The target is a recombinase family protein from Pseudomonas.

Target sequence: MRTLAYVSTNSLSTEIQRCEIAQLHNVEHWFADEALSESVSVLEQPGFMDALKFARRGDTLIVHSIQSLGKCSLELFDALKALRAKGANVISVQEGFDLSSPQAKAFLKTAGGLAQLKRIISGGQNSTAKRANH

Starting minibinder sequence: DEEDEEDDRFDKLFDEFDEMLDELMEIFNNPEFREQAEELKQKFKELRELFRENRGESKEDRRQFTALLKILRELFEELEDELNKLRKRRKEQ

Structure prediction before any mutation:
């Protein structure tokens, strides 16, 4: 079981984020990105993608704030889903978020349902059901 | 005091979710959509119960709930935007 951390410049410098995370957790591997344009998903950021590729089942990723994982709820949801698919947990220092908690698990199922409904509505009168063998 | 205000906002948000899903099922009359929307209503109920059970716990638990609510609110607003588009289409019929 390993403890990873991801920091990304926002209203706080990554140096402050590292210090505050290190006060609470023994981090074995650090990953970082610089502040990037608001239009770029964290799943396209090299530091986060390195963390995601490095993560394996039983790892914990520490972030300073949940907002490090996404600027909007859909991006945040996608990032959390990707980490969960690796079997990794997520903990945020500021919010006390813990992806392994029953509340976070129920939240992800709810958010997933909302995202699915949004996709169905947005794709509304799409092409026919015939489309897919793959 | 501050805790009571957050609890009221939680309950109002969940009531708004429930009402919006009912309206979406009326507008978007599709059996598969209705089934998934009913499942989502049950997921909202479970989440609401978990939030109620964890009221008054640690300061960290309240911060977690606040963060989760902000995320849900943004997703709710995105779904409301889609509903508003459907309301316009329905009125044109």

All structures and binding changes here are computed predictions, not measurements.

Problem: If we introduce Gln64→Lys and Glu78→Gln into the starting binder's third helix, should we expect an improvement?

Solution: No, expect no meaningful change. Position 64 loses its hydrogen bonds to the backbone of target Glu95 and Asp98, and position 78 loses its salt bridge to target Lys118. The contacts do not explain why these losses are tolerated. The starting design remains the current lead.

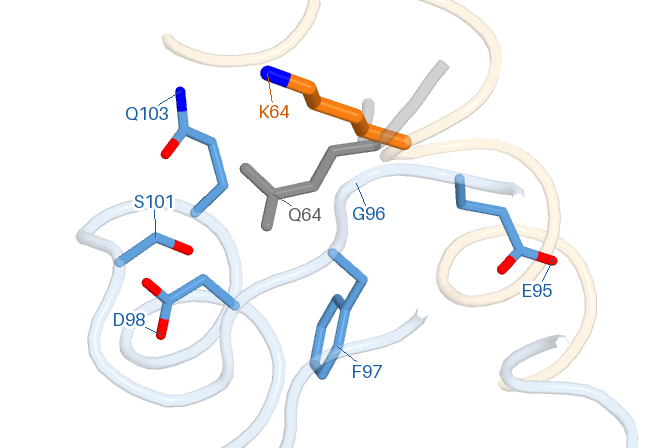
Gln64→Lys beside target Glu95, Gly96, Phe97 and Asp98, with the old side chain gray, the new one orange and target residues blue. In every panel, a dashed line is a polar contact in that particular model; the text counts only contacts that most of the models share.

Problem: Indicate whether Ala37→Glu in helix 2, with Glu78→Tyr, raises, lowers or preserves predicted binding.

Solution: It lowers it. Ala37 rests against target Leu117, which the glutamate hardly reaches. Tyr78 touches target Leu74 and Lys118 but forms no salt bridge. Since that bridge seemed dispensable in the previous round, a charge beside a greasy leucine, or tyrosine's bulk, may be responsible.

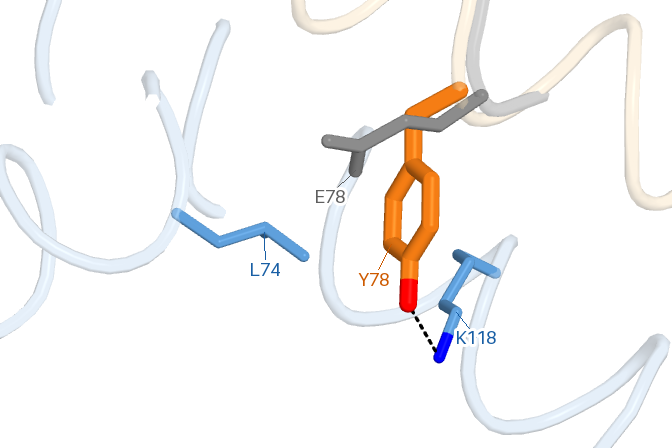
Glu78→Tyr beside target Leu74 and Lys118.

Problem: Do Ala67→Met and Leu79→Ile, both in helix 3, compromise predicted binding relative to the current lead?

Solution: No, they roughly match it. Methionine keeps target Glu95 and reaches Ile66, while isoleucine trades target Leu117 for Leu114. Both positions stay nonpolar, and neither mutation is kept.

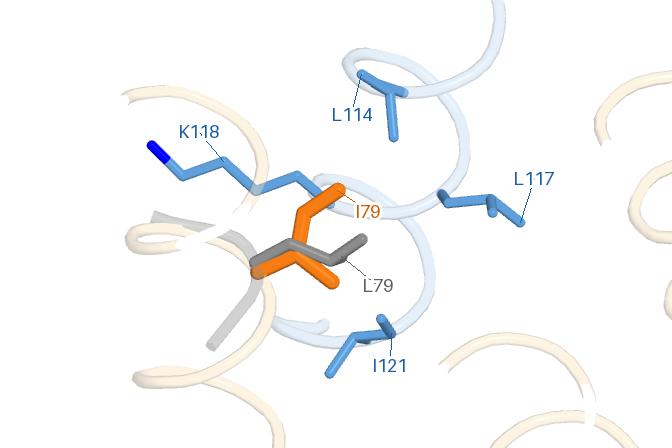
Leu79→Ile among target Leu114, Leu117, Lys118 and Ile121.

Problem: Should we expect Lys43→His in helix 2 and Ile71→Val in helix 3 to improve the binder?

Solution: Yes, improvement is expected, and both carry forward. Histidine still meets target Lys109, perhaps with less charge repulsion. The shorter valine lets go of target Ile66 but retains Ser73, Leu76 and Phe107. Either mutation could account for the gain.

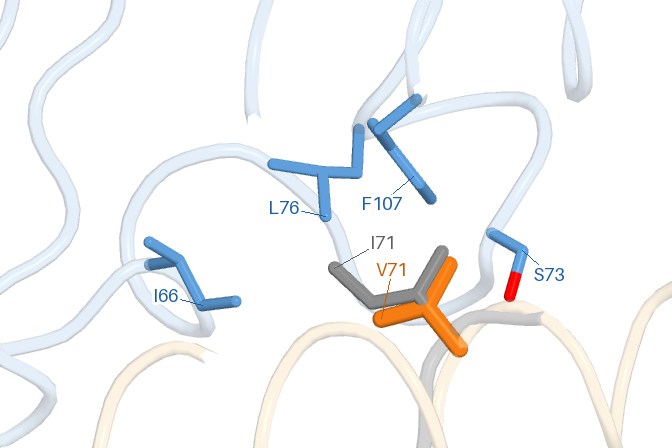
Ile71→Val near target Ile66, Ser73, Leu76 and Phe107.

Problem: Do Glu60→Arg and Glu78→Gly in helix 3 raise, lower or preserve predicted binding?

Solution: They raise it, and both join the current lead. Glu60 only grazes target Glu95, a like charge, whereas arginine hydrogen-bonds to the backbone of target Gly96. Gly78 gives up the salt bridge to target Lys118. The new bond is a plausible benefit, though this round does not isolate it.

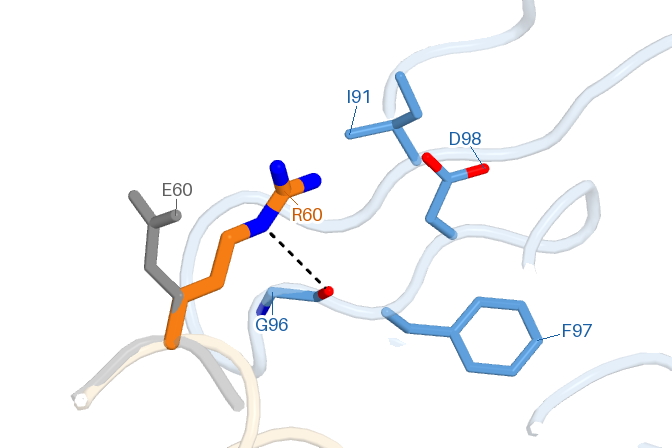
Glu60→Arg beside target Gly96, Phe97 and Asp98.

Problem: Is predicted binding compromised by Leu47→Tyr in helix 2 and Leu68→Lys in helix 3?

Solution: Yes, it is. Tyr47 keeps the same partners, target Ala106 and Phe107. Lys68 adds hydrogen bonds to target Asp98 and Ser101, but places a charge near Phe97 and Phe107, where leucine probably suits better. The binder's Arg60 also loses its bond.

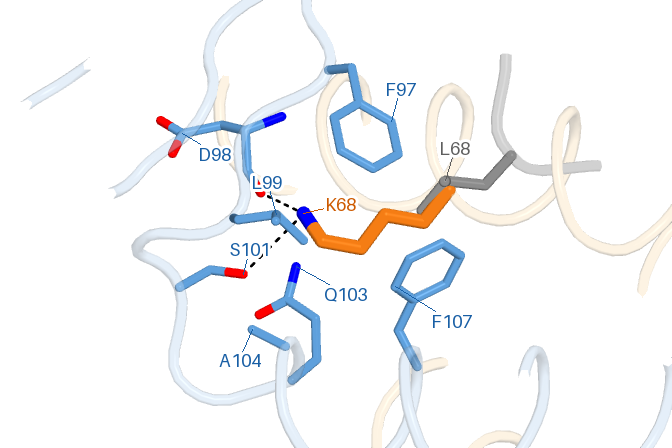
Leu68→Lys near target Phe97, Asp98, Ser101 and Phe107.

Problem: If we introduce Glu32→Asp in helix 2 and Val71→Ser, should we expect an improvement?

Solution: No, expect little change, so the current lead stays. The shorter aspartate no longer reaches target Ile120. Serine loses target Leu76 but adds a hydrogen bond to Ser73, which may compensate.

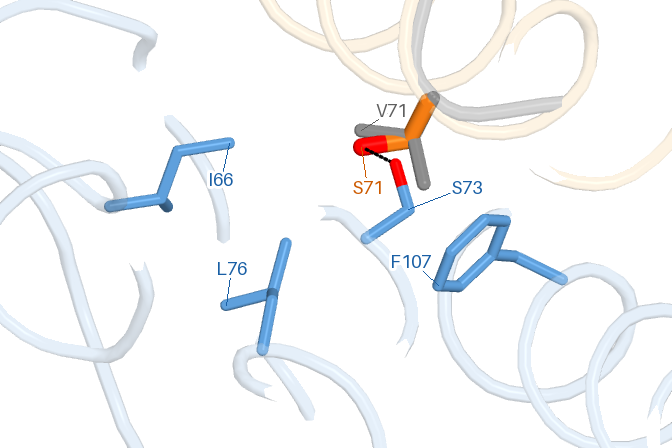
Val71→Ser near target Ser73, Leu76 and Phe107.

Problem: Indicate the predicted effect on binding of Phe28→Leu, in the loop before helix 2, and Phe33→Ala, within that helix.

Solution: Binding is predicted to be preserved, and neither is adopted. Leu28 holds target Ile121 but loses Ile120, and Ala33 retains little of the ring's contact with target Leu117, Ile120 and Ile121. These aromatic rings appear less essential than their contacts suggest.

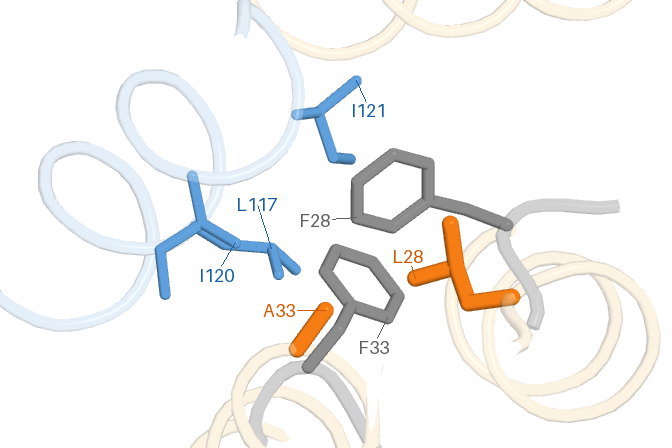
Phe33→Ala and Phe28→Leu facing target Leu117, Ile120 and Ile121.

Problem: Do Glu32→Asp and Leu68→Trp compromise predicted binding?

Solution: Yes, they do. Asp32 again loses target Ile120, but it was tolerated earlier, so suspicion falls on tryptophan. The large ring exchanges target Phe107 for Ala104, and the binder's Arg60 and Gln64 lose their bonds to target Gly96 and Glu95, suggesting crowding.

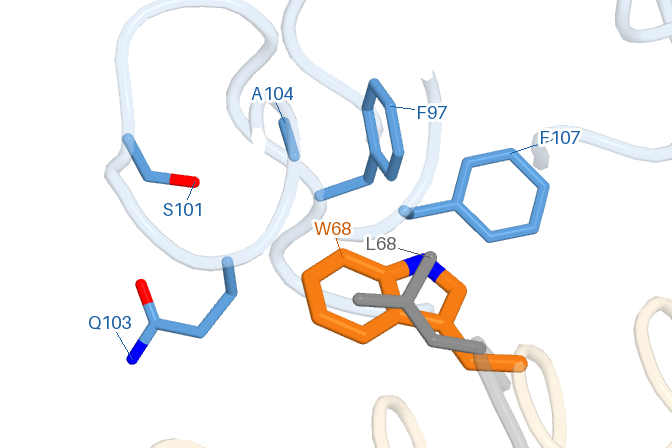
Leu68→Trp among target Phe97, Gln103, Ala104 and Phe107.

Problem: Should we expect an improvement from Gln36→Leu in helix 2 and Leu75→Phe in helix 3?

Solution: Yes, a gain is expected, and both carry forward. Leu36 stays against target Gln116 and swaps Ile120 for Leu117. Phe75 retains target Ser73, Leu74, Ala111 and Leu114 while adding Phe77 and Ala115. Both plausibly cover the nonpolar surface better, though their shares cannot be separated.

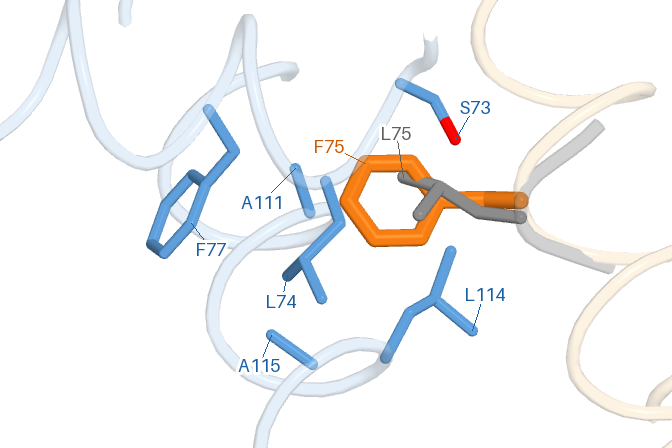
Leu75→Phe among target Leu74, Phe77, Ala111, Leu114 and Ala115.

Problem: Do Gln64→Glu and Val71→Ile raise, lower or preserve predicted binding?

Solution: They lower it. Glu64 keeps its hydrogen bonds to target Glu95, Asp98 and Ser101, and Ile71 regains target Ile66, so their contacts do not explain the decline. A negative charge near those acidic residues may be costly, or valine may simply fit better.

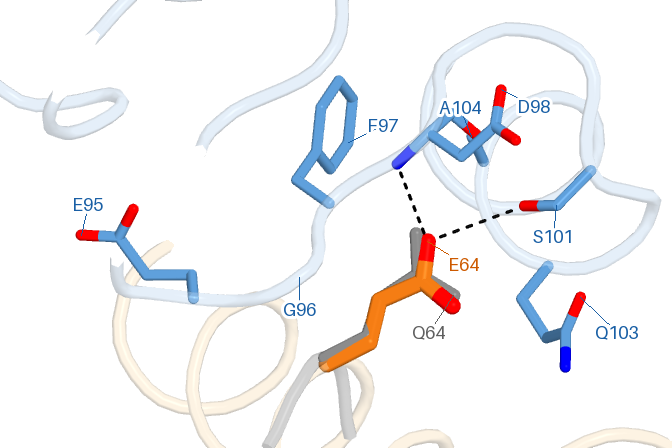
Gln64→Glu beside target Glu95, Asp98 and Ser101.

Problem: Do Ala67→Phe and Leu68→Tyr compromise predicted binding relative to the current lead?

Solution: Yes, severely. Phe67 leaves target Glu95 for Ile66 and Phe97, and Tyr68 adds target Ala104. The binder's Arg60 loses its bond, while its Phe17 and Phe28 lose target Leu117 and Ile120. Adjacent rings may shift the whole binder.

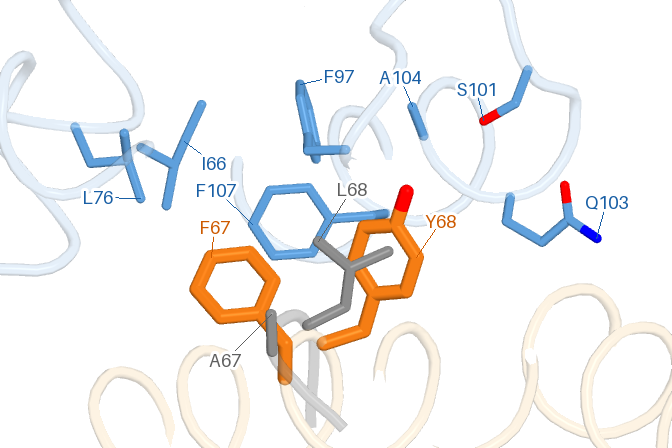
Leu68→Tyr and Ala67→Phe near target Ile66, Phe97, Ala104 and Phe107.

Problem: If we introduce Asn54→Ser in helix 2 and Leu72→Phe in helix 3, should we expect an improvement?

Solution: No, expect a decline. Position 54 only brushes target Gln103 either way. Phe72 extends beyond target Phe107 to Thr110 and Leu114. The added contacts do not explain the result, although the ring may be too bulky here.

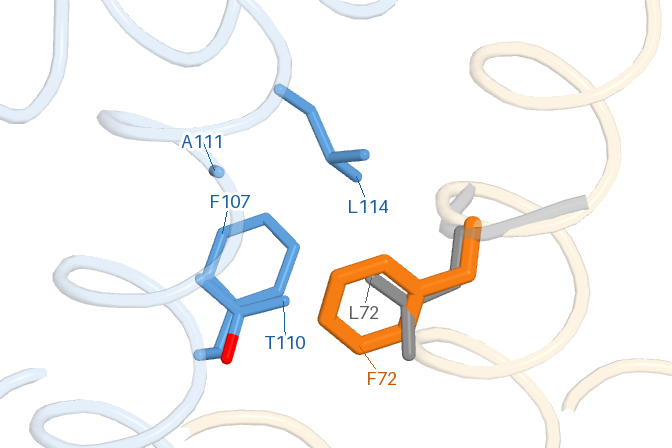
Leu72→Phe near target Phe107, Thr110 and Leu114.

Problem: Indicate whether Met20→Leu in helix 1, with Ala67→Phe, raises, lowers or preserves predicted binding.

Solution: It lowers it. Position 20 has no lasting target contact before or after. Phe67 adds target Ile66, Leu76 and Phe97, but the binder's Phe17, Phe28 and Arg60 suffer the same losses as in the earlier Phe67 round. A rigid ring probably intrudes where flexible methionine was tolerated.

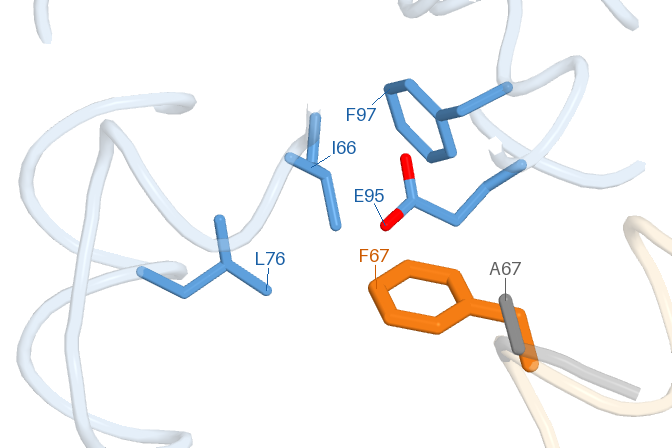
Ala67→Phe among target Ile66, Leu76, Glu95 and Phe97.

Problem: Is predicted binding compromised by Gly56→Phe, in the loop before helix 3, and Lys70→Arg, within that helix?

Solution: No, it matches the current lead, which stays. Position 56 remains off the interface, and position 70 loses only a glancing contact with target Gln67, so little is at stake.

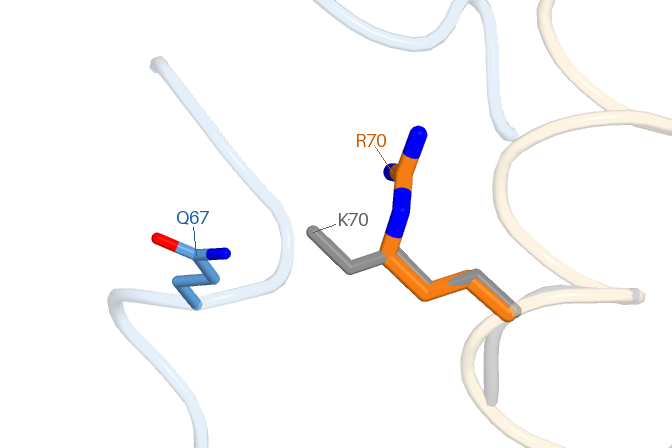
Lys70→Arg near target Gln67.

Problem: Should we expect Gln64→Glu and Glu74→Tyr in helix 3 to improve the binder?

Solution: No, expect a large decline. This time Glu64 loses its hydrogen bonds to target Glu95, Asp98 and Ser101. Position 74, formerly just skimming target Ser73, now meets Leu76 and bonds to the backbone of Gly70 and Lys71. Tyrosine may pull the helix out of place, compounding an unfavorable charge at 64.

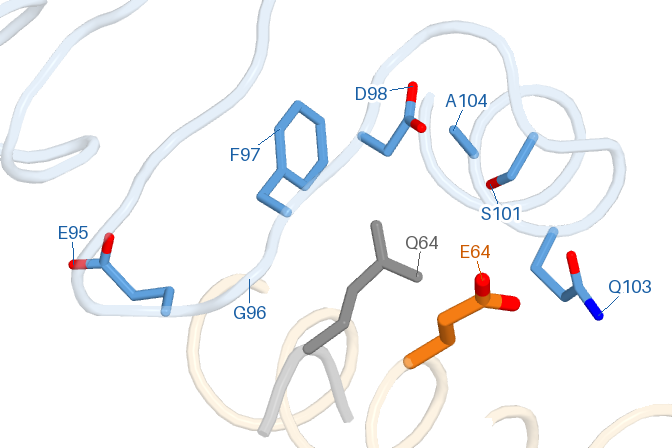
Gln64→Glu near target Glu95, Asp98, Ser101 and Gln103.

Problem: Do Phe17→Ala in helix 1 and Gln64→Ile raise, lower or preserve predicted binding?

Solution: They lower it sharply. Ala17 loses target Leu114 and Leu117. Ile64 touches target Gly96 and Phe97 but makes none of glutamine's hydrogen bonds. Lysine was tolerated without such bonds in an earlier background, so the missing ring or isoleucine's branched, nonpolar shape may also matter.

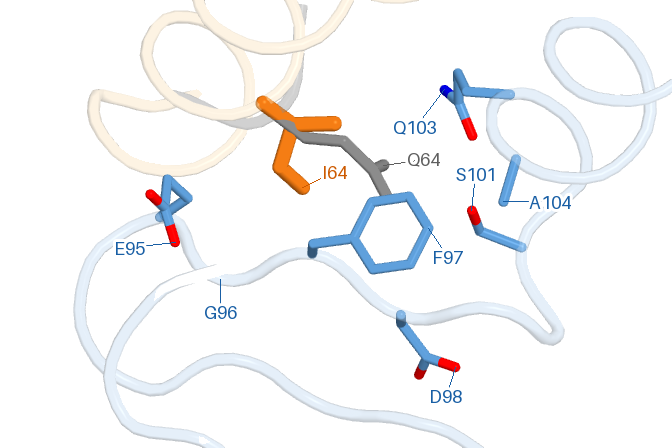
Gln64→Ile beside target Glu95, Gly96, Phe97 and Asp98.

The best design combines Gln36→Leu, Lys43→His, Glu60→Arg, Ile71→Val, Leu75→Phe and Glu78→Gly, and is predicted to bind far better than the start.

Final sequence: DEEDEEDDRFDKLFDEFDEMLDELMEIFNNPEFRELAEELKQHFKELRELFRENRGESKRDRRQFTALLKVLREFFEGLEDELNKLRKRRKEQ

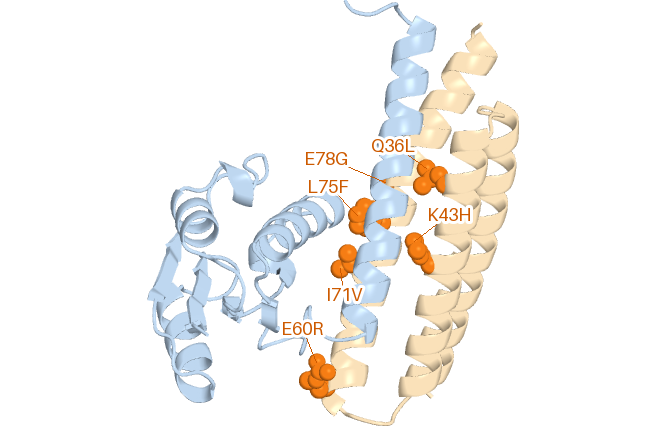
The final complex, with the target pale blue, the binder pale orange and side chains that differ from the start as orange spheres.

The predictions favor nonpolar coverage of the target helix from Phe107 to Ile121, supplied by binder Phe17, Leu36, Leu40, Leu68, Leu72, Phe75 and Leu79. Compact valine suits binder position 71, and histidine suits 43. Against the acidic target loop from Glu95 to Asp98, they favor hydrogen bonding from binder Arg60 and Gln64. A salt bridge from binder position 78 appears unnecessary.

Since mutations came in pairs, the cautions are inferences. The predictions disfavor glutamate or isoleucine at binder position 64, lysine at 68 and aromatic rings at 67, 68 or 72. Of the rings introduced, only the one at 75 belongs to a predicted gain, so extra bulk seems useful only where the target has room.